# Minibinder variants against a TIGR00725 family protein

The target is a TIGR00725 family protein.

Target sequence: MDRPYVAVIGAGQATPEQERVAERVGALLAEAGAVLVSGGRGGVMLASCRGAYERGGTTVGLLPGADRAEGNPFLTVALPTGMGELRNGLVARTADGLIAVGGGWGTLSEIGFAMRLGRPLAAVGSWTVSGPEAGLSYPTVETAEAAVSLVLRQLS

Starting binder sequence: NNDDEADAKELASLLYKKIEVTKVKDGYELEMNLGGTGMIVPVDKEQLESAIEYFTSYGFTFHYIQ

Predicted complex (target, then binder):
């Protein structure tokens, strides 16, 4: 794999702690040479893109609407999809691995897509879920460093 | 027959927008299918109310399990 693509998903309105974690995740991904894939809007998406962008990383936003201007200012590439919430499946499909930081019900749907596609996923303060069948799970970790290390290790 | 299969596929599509709620000791469990993944999500009462508001706006129905 030339450059791993890692999506950072999470709260659209982030707490200060979620912003700090997301920004650190973005920075670490950029330092590792990964492409950050994002829904390209605010909150965790914005914070992670900022962290990566300020380290010279590539940030790709898959925007729900039709206008590149809707993207946060830290996207190096802004791709309007016009798909609304369906773009969440595209974020998960584009990524080789995902990191979830907090989040609400929309983040839960992206986690569902990631699990369906078998993508490595780590969560920091996000949903804890199980499947009705055995084996459906993903690790929850405490730090940006642990999340990035765990996901990137699985993409070697 | 083919009409029965088409009805079954249509019904299965509606069942993917079906959230089952089970009351548990410390709150509730929501069983749902999001993005093609079946999952069980533990929630408290406030989160249940939030889920109802959010998911019914997308055509989900809530079914309570005894």
């Amino acid at each position: 794999m030339d450059r791993p693509y890692v999506a950072v998903i999470g709260a659209g309105q982030a707490t200060p702690e979620q912003e700090r974690v997301a920004e650190r995740v973005g920075a670490l991904l950029a330092e590792a040479g990964a492409v950050l894939v994002s829904g390209g809007r605010g909150g965790v998406m914005l914070a992670s893109c900022r962290g990566a962008y300020e380290r010279g990383g590539t940030t790709v936003g898959l925007l729900p609407g039709a206008d590149r201007a809707e993207g946060n200012p830290f996207l190096t590439v802004a791709l309007p999809t016009g798909m609304g919430e369906l773009r969440n499946g595209l974020v998960a499909r584009t990524a080789d691995g995902l990191i979830a930081v907090g989040g609400g019900w929309g983040t839960l749907s992206e986690i569902g897509f990631a699990m369906r596609l078998g993508r490595p996923l780590a969560a920091v303060g996000s949903w804890t879920v199980s499947g009705p069948e055995a084996g459906l799970s993903y690790p929850t970790v405490e730090t940006a460093e642990a999340a990035v290390s765990l996901v990137l290790r699985q993409l070697s | 027959n083919n009409d029965d299969e088409a009805d079954a596929k249509e019904l299965a599509s509606l069942l993917y927008k079906k959230i089952e709620v089970t009351k548990v000791k410390d709150g509730y469990e929501l069983e749902m299918n999001l993005g093609g993944t079946g999952m069980i999500v533990p929630v408290d009462k406030e989160q249940l109310e939030s889920a109802i508001e959010y998911f019914t706006s997308y055509g989900f129905t809530f079914h309570y399990i005894q």

All structures and binding changes here are computed predictions, and none has been checked by experiment.

## 1. T37K

T37K, in the binder's third strand, is predicted to weaken binding. T37 hydrogen-bonds to the backbone of target G112 and R116 and rests against G112 and M115. The lysine variant cannot be placed reliably, perhaps because a long, charged chain cannot reproduce the hydroxyl's close bonds. The starting design remains the incumbent, the base for each step until a variant scores above it.

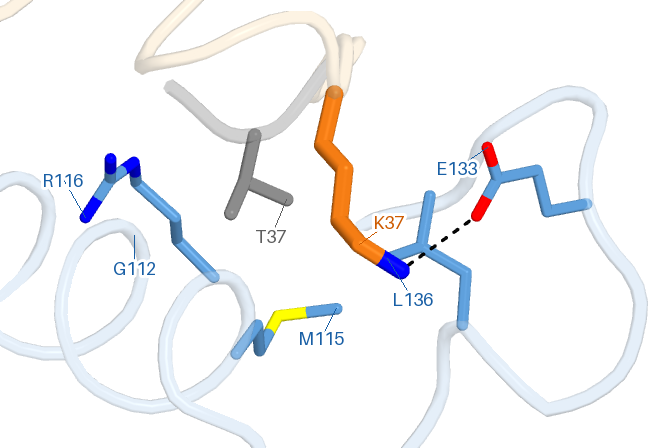
T37K, with the old side chain in gray, the new one in orange, and target G112, M115, R116, E133 and L136 in blue. Throughout, dashed lines are the polar contacts of just the one model drawn; the discussion ignores those that don't recur across predictions.

## 2. F55I

In the second helix, F55I scores far below the incumbent. F55 lies against target W105, and with isoleucine the binding pose becomes uncertain. A shorter, branched side chain probably cannot cover the tryptophan as the aromatic ring does.

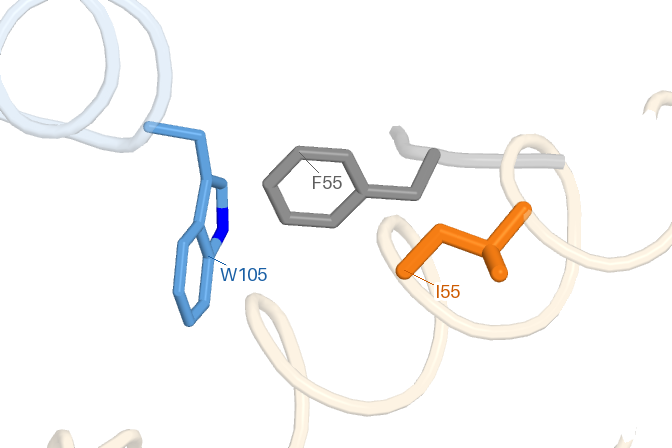
F55I beside target W105, with the variant overlaid on the earlier pose.

## 3. F60Y

The loop substitution F60Y is predicted to improve binding, and this variant becomes the incumbent. Neither ring makes lasting contact with the target. Elsewhere, the backbone of binder I40, already paired with that of target S130, gains a further hydrogen bond to that residue. Any benefit seems indirect, and the contacts do not show how the added hydroxyl produces it.

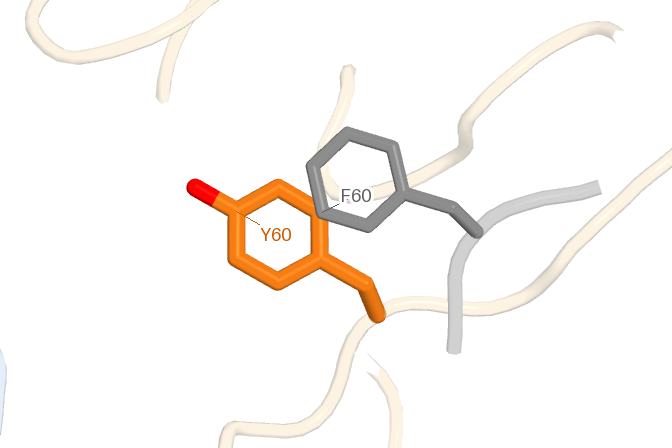
F60Y, with no target residue near enough to draw.

## 4. Q47L

Predicted binding is sharply reduced by Q47L in the second helix. Q47 only grazes target W105, yet the leucine variant has no dependable pose. So light a contact does not explain the size of the loss.

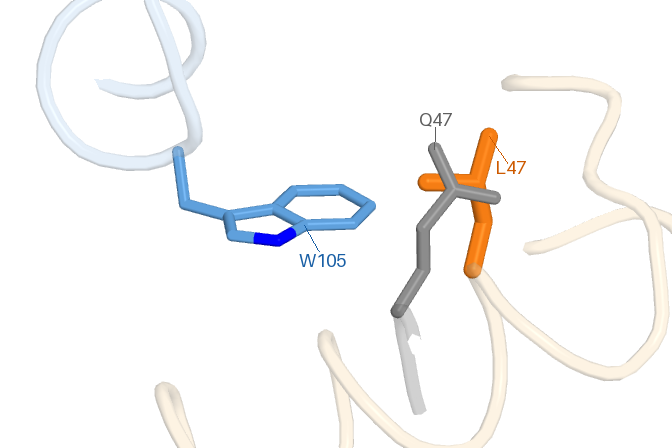
Q47L beside target W105.

## 5. G35I

G35I is expected to hurt considerably. This loop glycine just brushes target G112, F113 and R116, and the isoleucine variant's placement is unclear. The turn may need glycine's backbone freedom, or may lack room for a branched side chain.

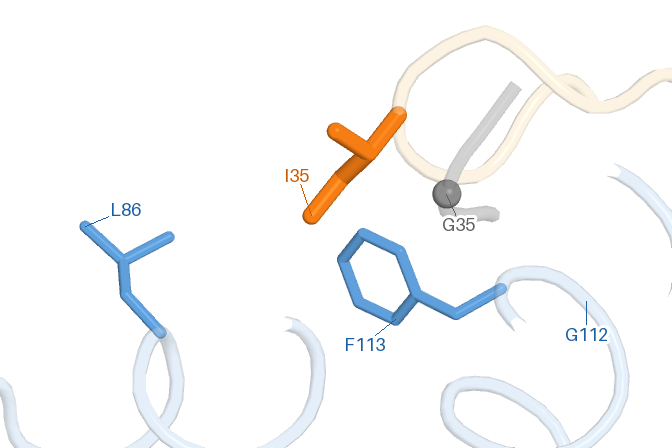
G35I with target L86, G112 and F113.

## 6. M32R

M32R, in the second strand, is predicted to impair binding severely. M32 makes only marginal contact with target W105 and L108, and no reliable complex emerges with arginine. A charge may be costly beside these nonpolar residues, or may disturb the binder's own packing.

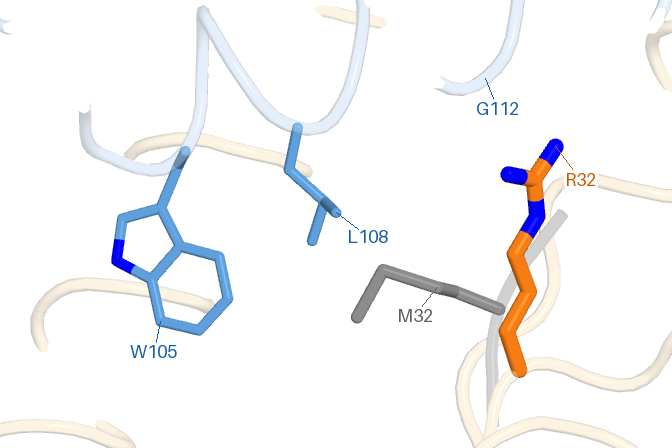
M32R overlaid on the earlier pose, with target W105, L108 and G112.

## 7. L34W

Further along that strand, L34W scores below the incumbent. L34 fits against target L108 and S109, whereas the tryptophan variant has no well-defined position. Both side chains are hydrophobic, so excess bulk against the target helix is the likelier problem.

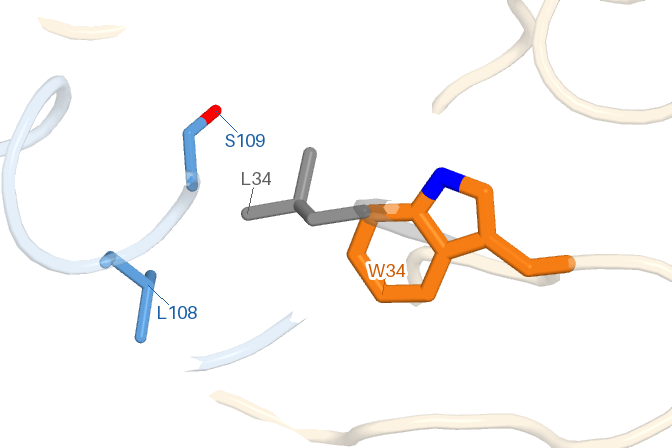
L34W overlaid on the earlier pose, with target L108 and S109.

## 8. Y54T

Y54T, in the second helix, is predicted to weaken binding greatly. In the incumbent, Y54 lies against target E85 and W105 and hydrogen-bonds to E85 and the G106 backbone. The variant's pose is uncertain. Threonine keeps a hydroxyl, but it lacks the ring and is probably too short to reach the same partners.

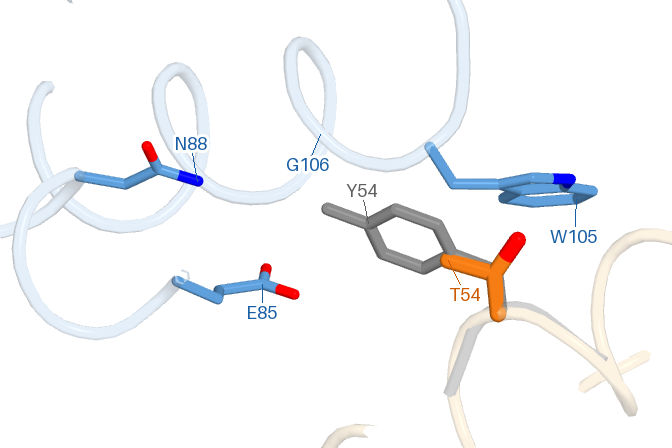
Y54T overlaid on the earlier pose, with target E85, N88, W105 and G106.

## 9. M39L

With M39L in the third strand, predicted binding is reduced. Methionine touches target L108 and V129, while leucine keeps L108 and trades V129 for M115. Binder M32 and V41 gain packing against target L108, and V41 also reaches V129, but binder I40 loses its additional hydrogen bond to target S130. The branched side chain may shift the strand, at a cost that the new packing does not repay.

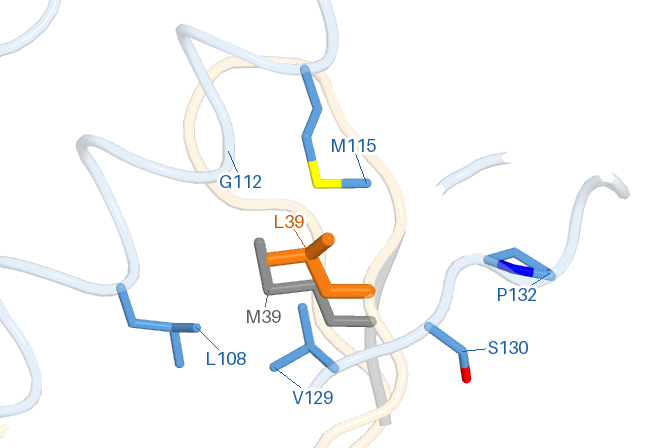
M39L with target L108, G112, M115, V129, S130 and P132.

## 10. A51M

A51M, in the second helix, scores far below the incumbent. The methyl group of A51 sits directly against target W105, and the methionine variant cannot be positioned with confidence. A longer side chain probably takes up space that the tryptophan needs.

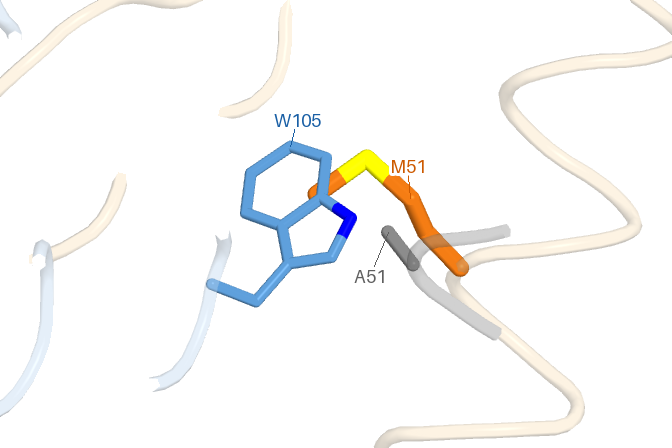
A51M overlaid on the earlier pose, beside target W105.

## 11. E10I

E10I, in the first helix, is predicted to strengthen binding greatly, and it joins F60Y in the incumbent. E10 scarcely reaches target R116, but I10 packs against F113, R116 and L117. Isoleucine plausibly suits this patch because the phenylalanine, the leucine and the arginine's hydrocarbon stem form a nonpolar surface, despite the nearby positive charge.

Other contacts appear as well. Binder A6 now touches target R116, the backbone of binder G36 hydrogen-bonds to the same arginine, and binder V41 meets target W105.

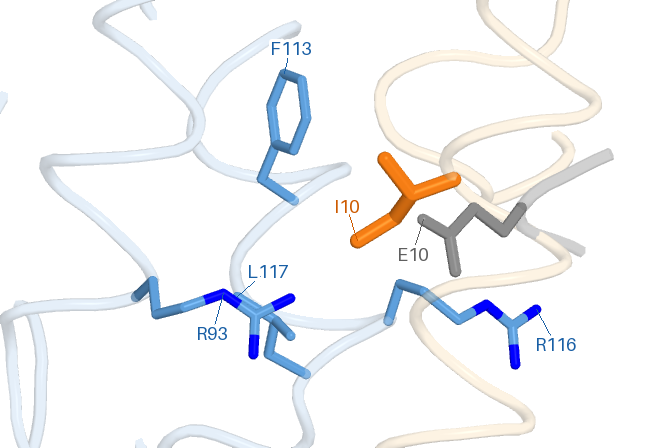
E10I with target R93, F113, R116 and L117.

## 12. A51F

On the new incumbent, A51F is expected to hurt badly. Alanine's close contact with target W105 gives way to an uncertain pose. Aromatic rings can stack on tryptophan, but the losses with both phenylalanine and methionine suggest that this position has room only for something small.

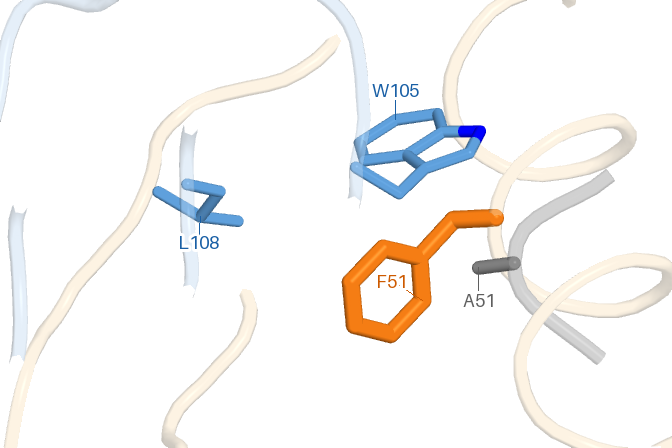
A51F with target W105 and L108.

## 13. Y54E

Predicted binding is strongly reduced by Y54E. In this incumbent, Y54 packs against target W105 and G106. Glutamate keeps only W105, and binder V41 loses its own contact with that tryptophan. As with threonine, the missing ring probably matters, and a negative charge near target E85 may add repulsion.

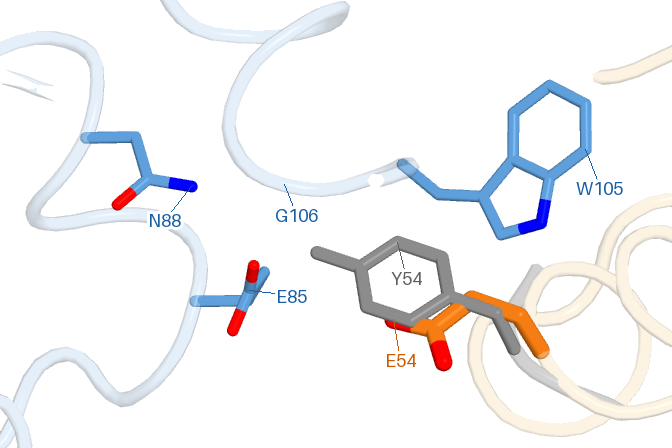
Y54E with target E85, N88, W105 and G106.

## 14. Y54W

At the same position, Y54W scores below the incumbent. Tryptophan touches target W105 and G106 just as tyrosine does, so the contacts leave the drop unexplained. The penalty is milder than for threonine or glutamate, which suggests that the site prefers an aromatic ring and fits tyrosine's shape or hydroxyl best.

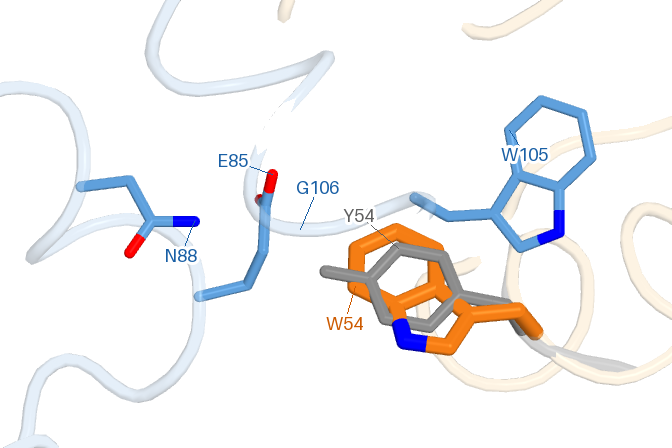
Y54W with target E85, N88, W105 and G106.

## 15. T37S

T37S is predicted to impair binding. Serine preserves the hydrogen bonds to the backbone of target G112 and R116, along with the packing on G112. However, binder I40 loses its additional bond to target S130. Threonine's branched shape favors strands and may steady this one, a feature that both serine and lysine lack.

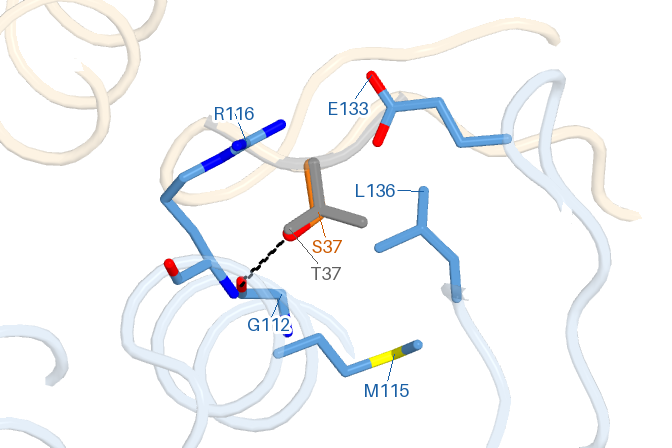
T37S with target G112, M115, R116, E133 and L136.

## 16. V41K

The third-strand substitution V41K is expected to hurt substantially. V41 nestles against target W105 and W127, and the lysine variant yields no trustworthy pose. The likely cost is putting a flexible, charged side chain where a compact, nonpolar one meets the tryptophans.

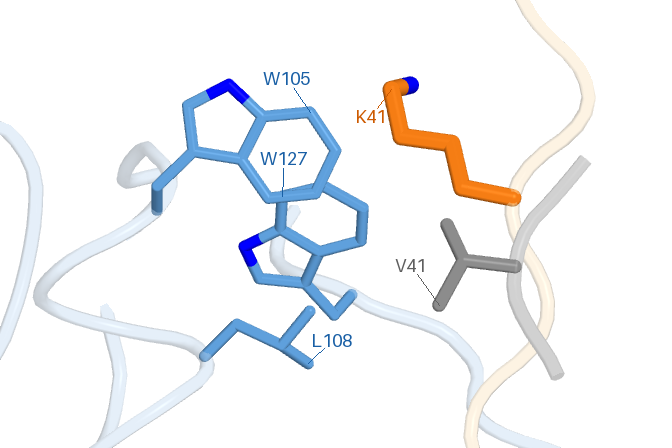
V41K overlaid on the earlier pose, with target W105, L108 and W127.

## 17. L34K

L34K scores far below the incumbent. Leucine covers target L108 and S109, while lysine leaves the binder's placement in doubt, possibly because its charge would be partly buried. Taken with the smaller loss for tryptophan, this suggests a need for a nonpolar side chain of moderate size.

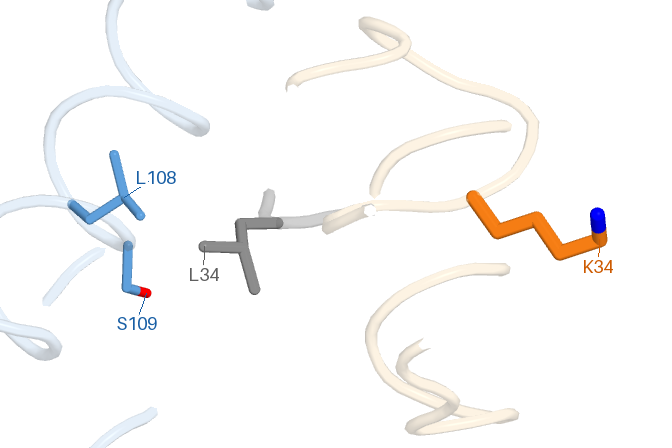
L34K overlaid on the earlier pose, with target L108 and S109.

## The final design and what the target favors

The best design in the series carries F60Y and E10I, and its predicted binding is far better than that of the start.

Final binder sequence: NNDDEADAKILASLLYKKIEVTKVKDGYELEMNLGGTGMIVPVDKEQLESAIEYFTSYGYTFHYIQ

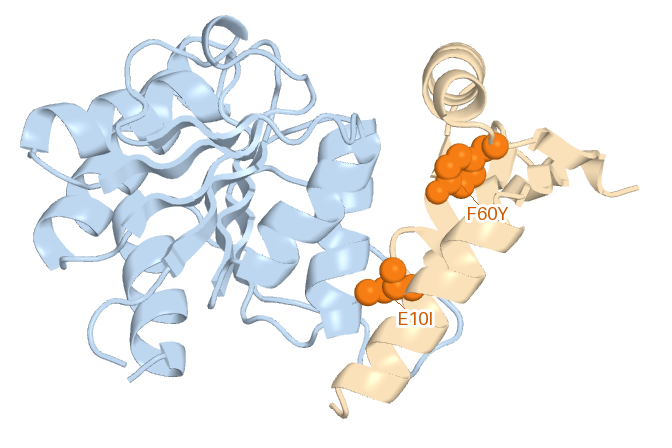
The whole final complex, with the target in pale blue, the binder in pale orange, and the side chains from E10I and F60Y as orange spheres.

The predictions favor a binder that closely surrounds target W105. Binder L30, V41, V43, A51, Y54 and F55 pack against it, and S50 adds a hydrogen bond. Among the residues compared, the preferences are a small side chain at 51, aromatic rings at 54 and 55 (tyrosine over tryptophan at 54), and a compact nonpolar residue at 41.

Along the target helix from L108 to L117, the models favor leucine at binder position 34, flexible methionine at 39, and threonine at 37 to bond with the backbone. At position 10 they strongly prefer hydrophobic isoleucine to glutamate against target F113, R116 and L117. The backbone of binder I40 ties the third strand to target S130, and tyrosine is preferred at binder position 60 despite having no steady target contact. The final model also has a salt bridge from binder D7 to target R93 and places binder K9 near the like charge of target R116, though no step tests either position.

The predictions argue against charges at binder positions 32, 34, 37, 41 and 54, extra bulk at 34, 35 and 51, and loss of the rings at 54 and 55. They also favor keeping M32, G35 and Q47, where the substitutions tried are costly even though the original residues hardly touch the target.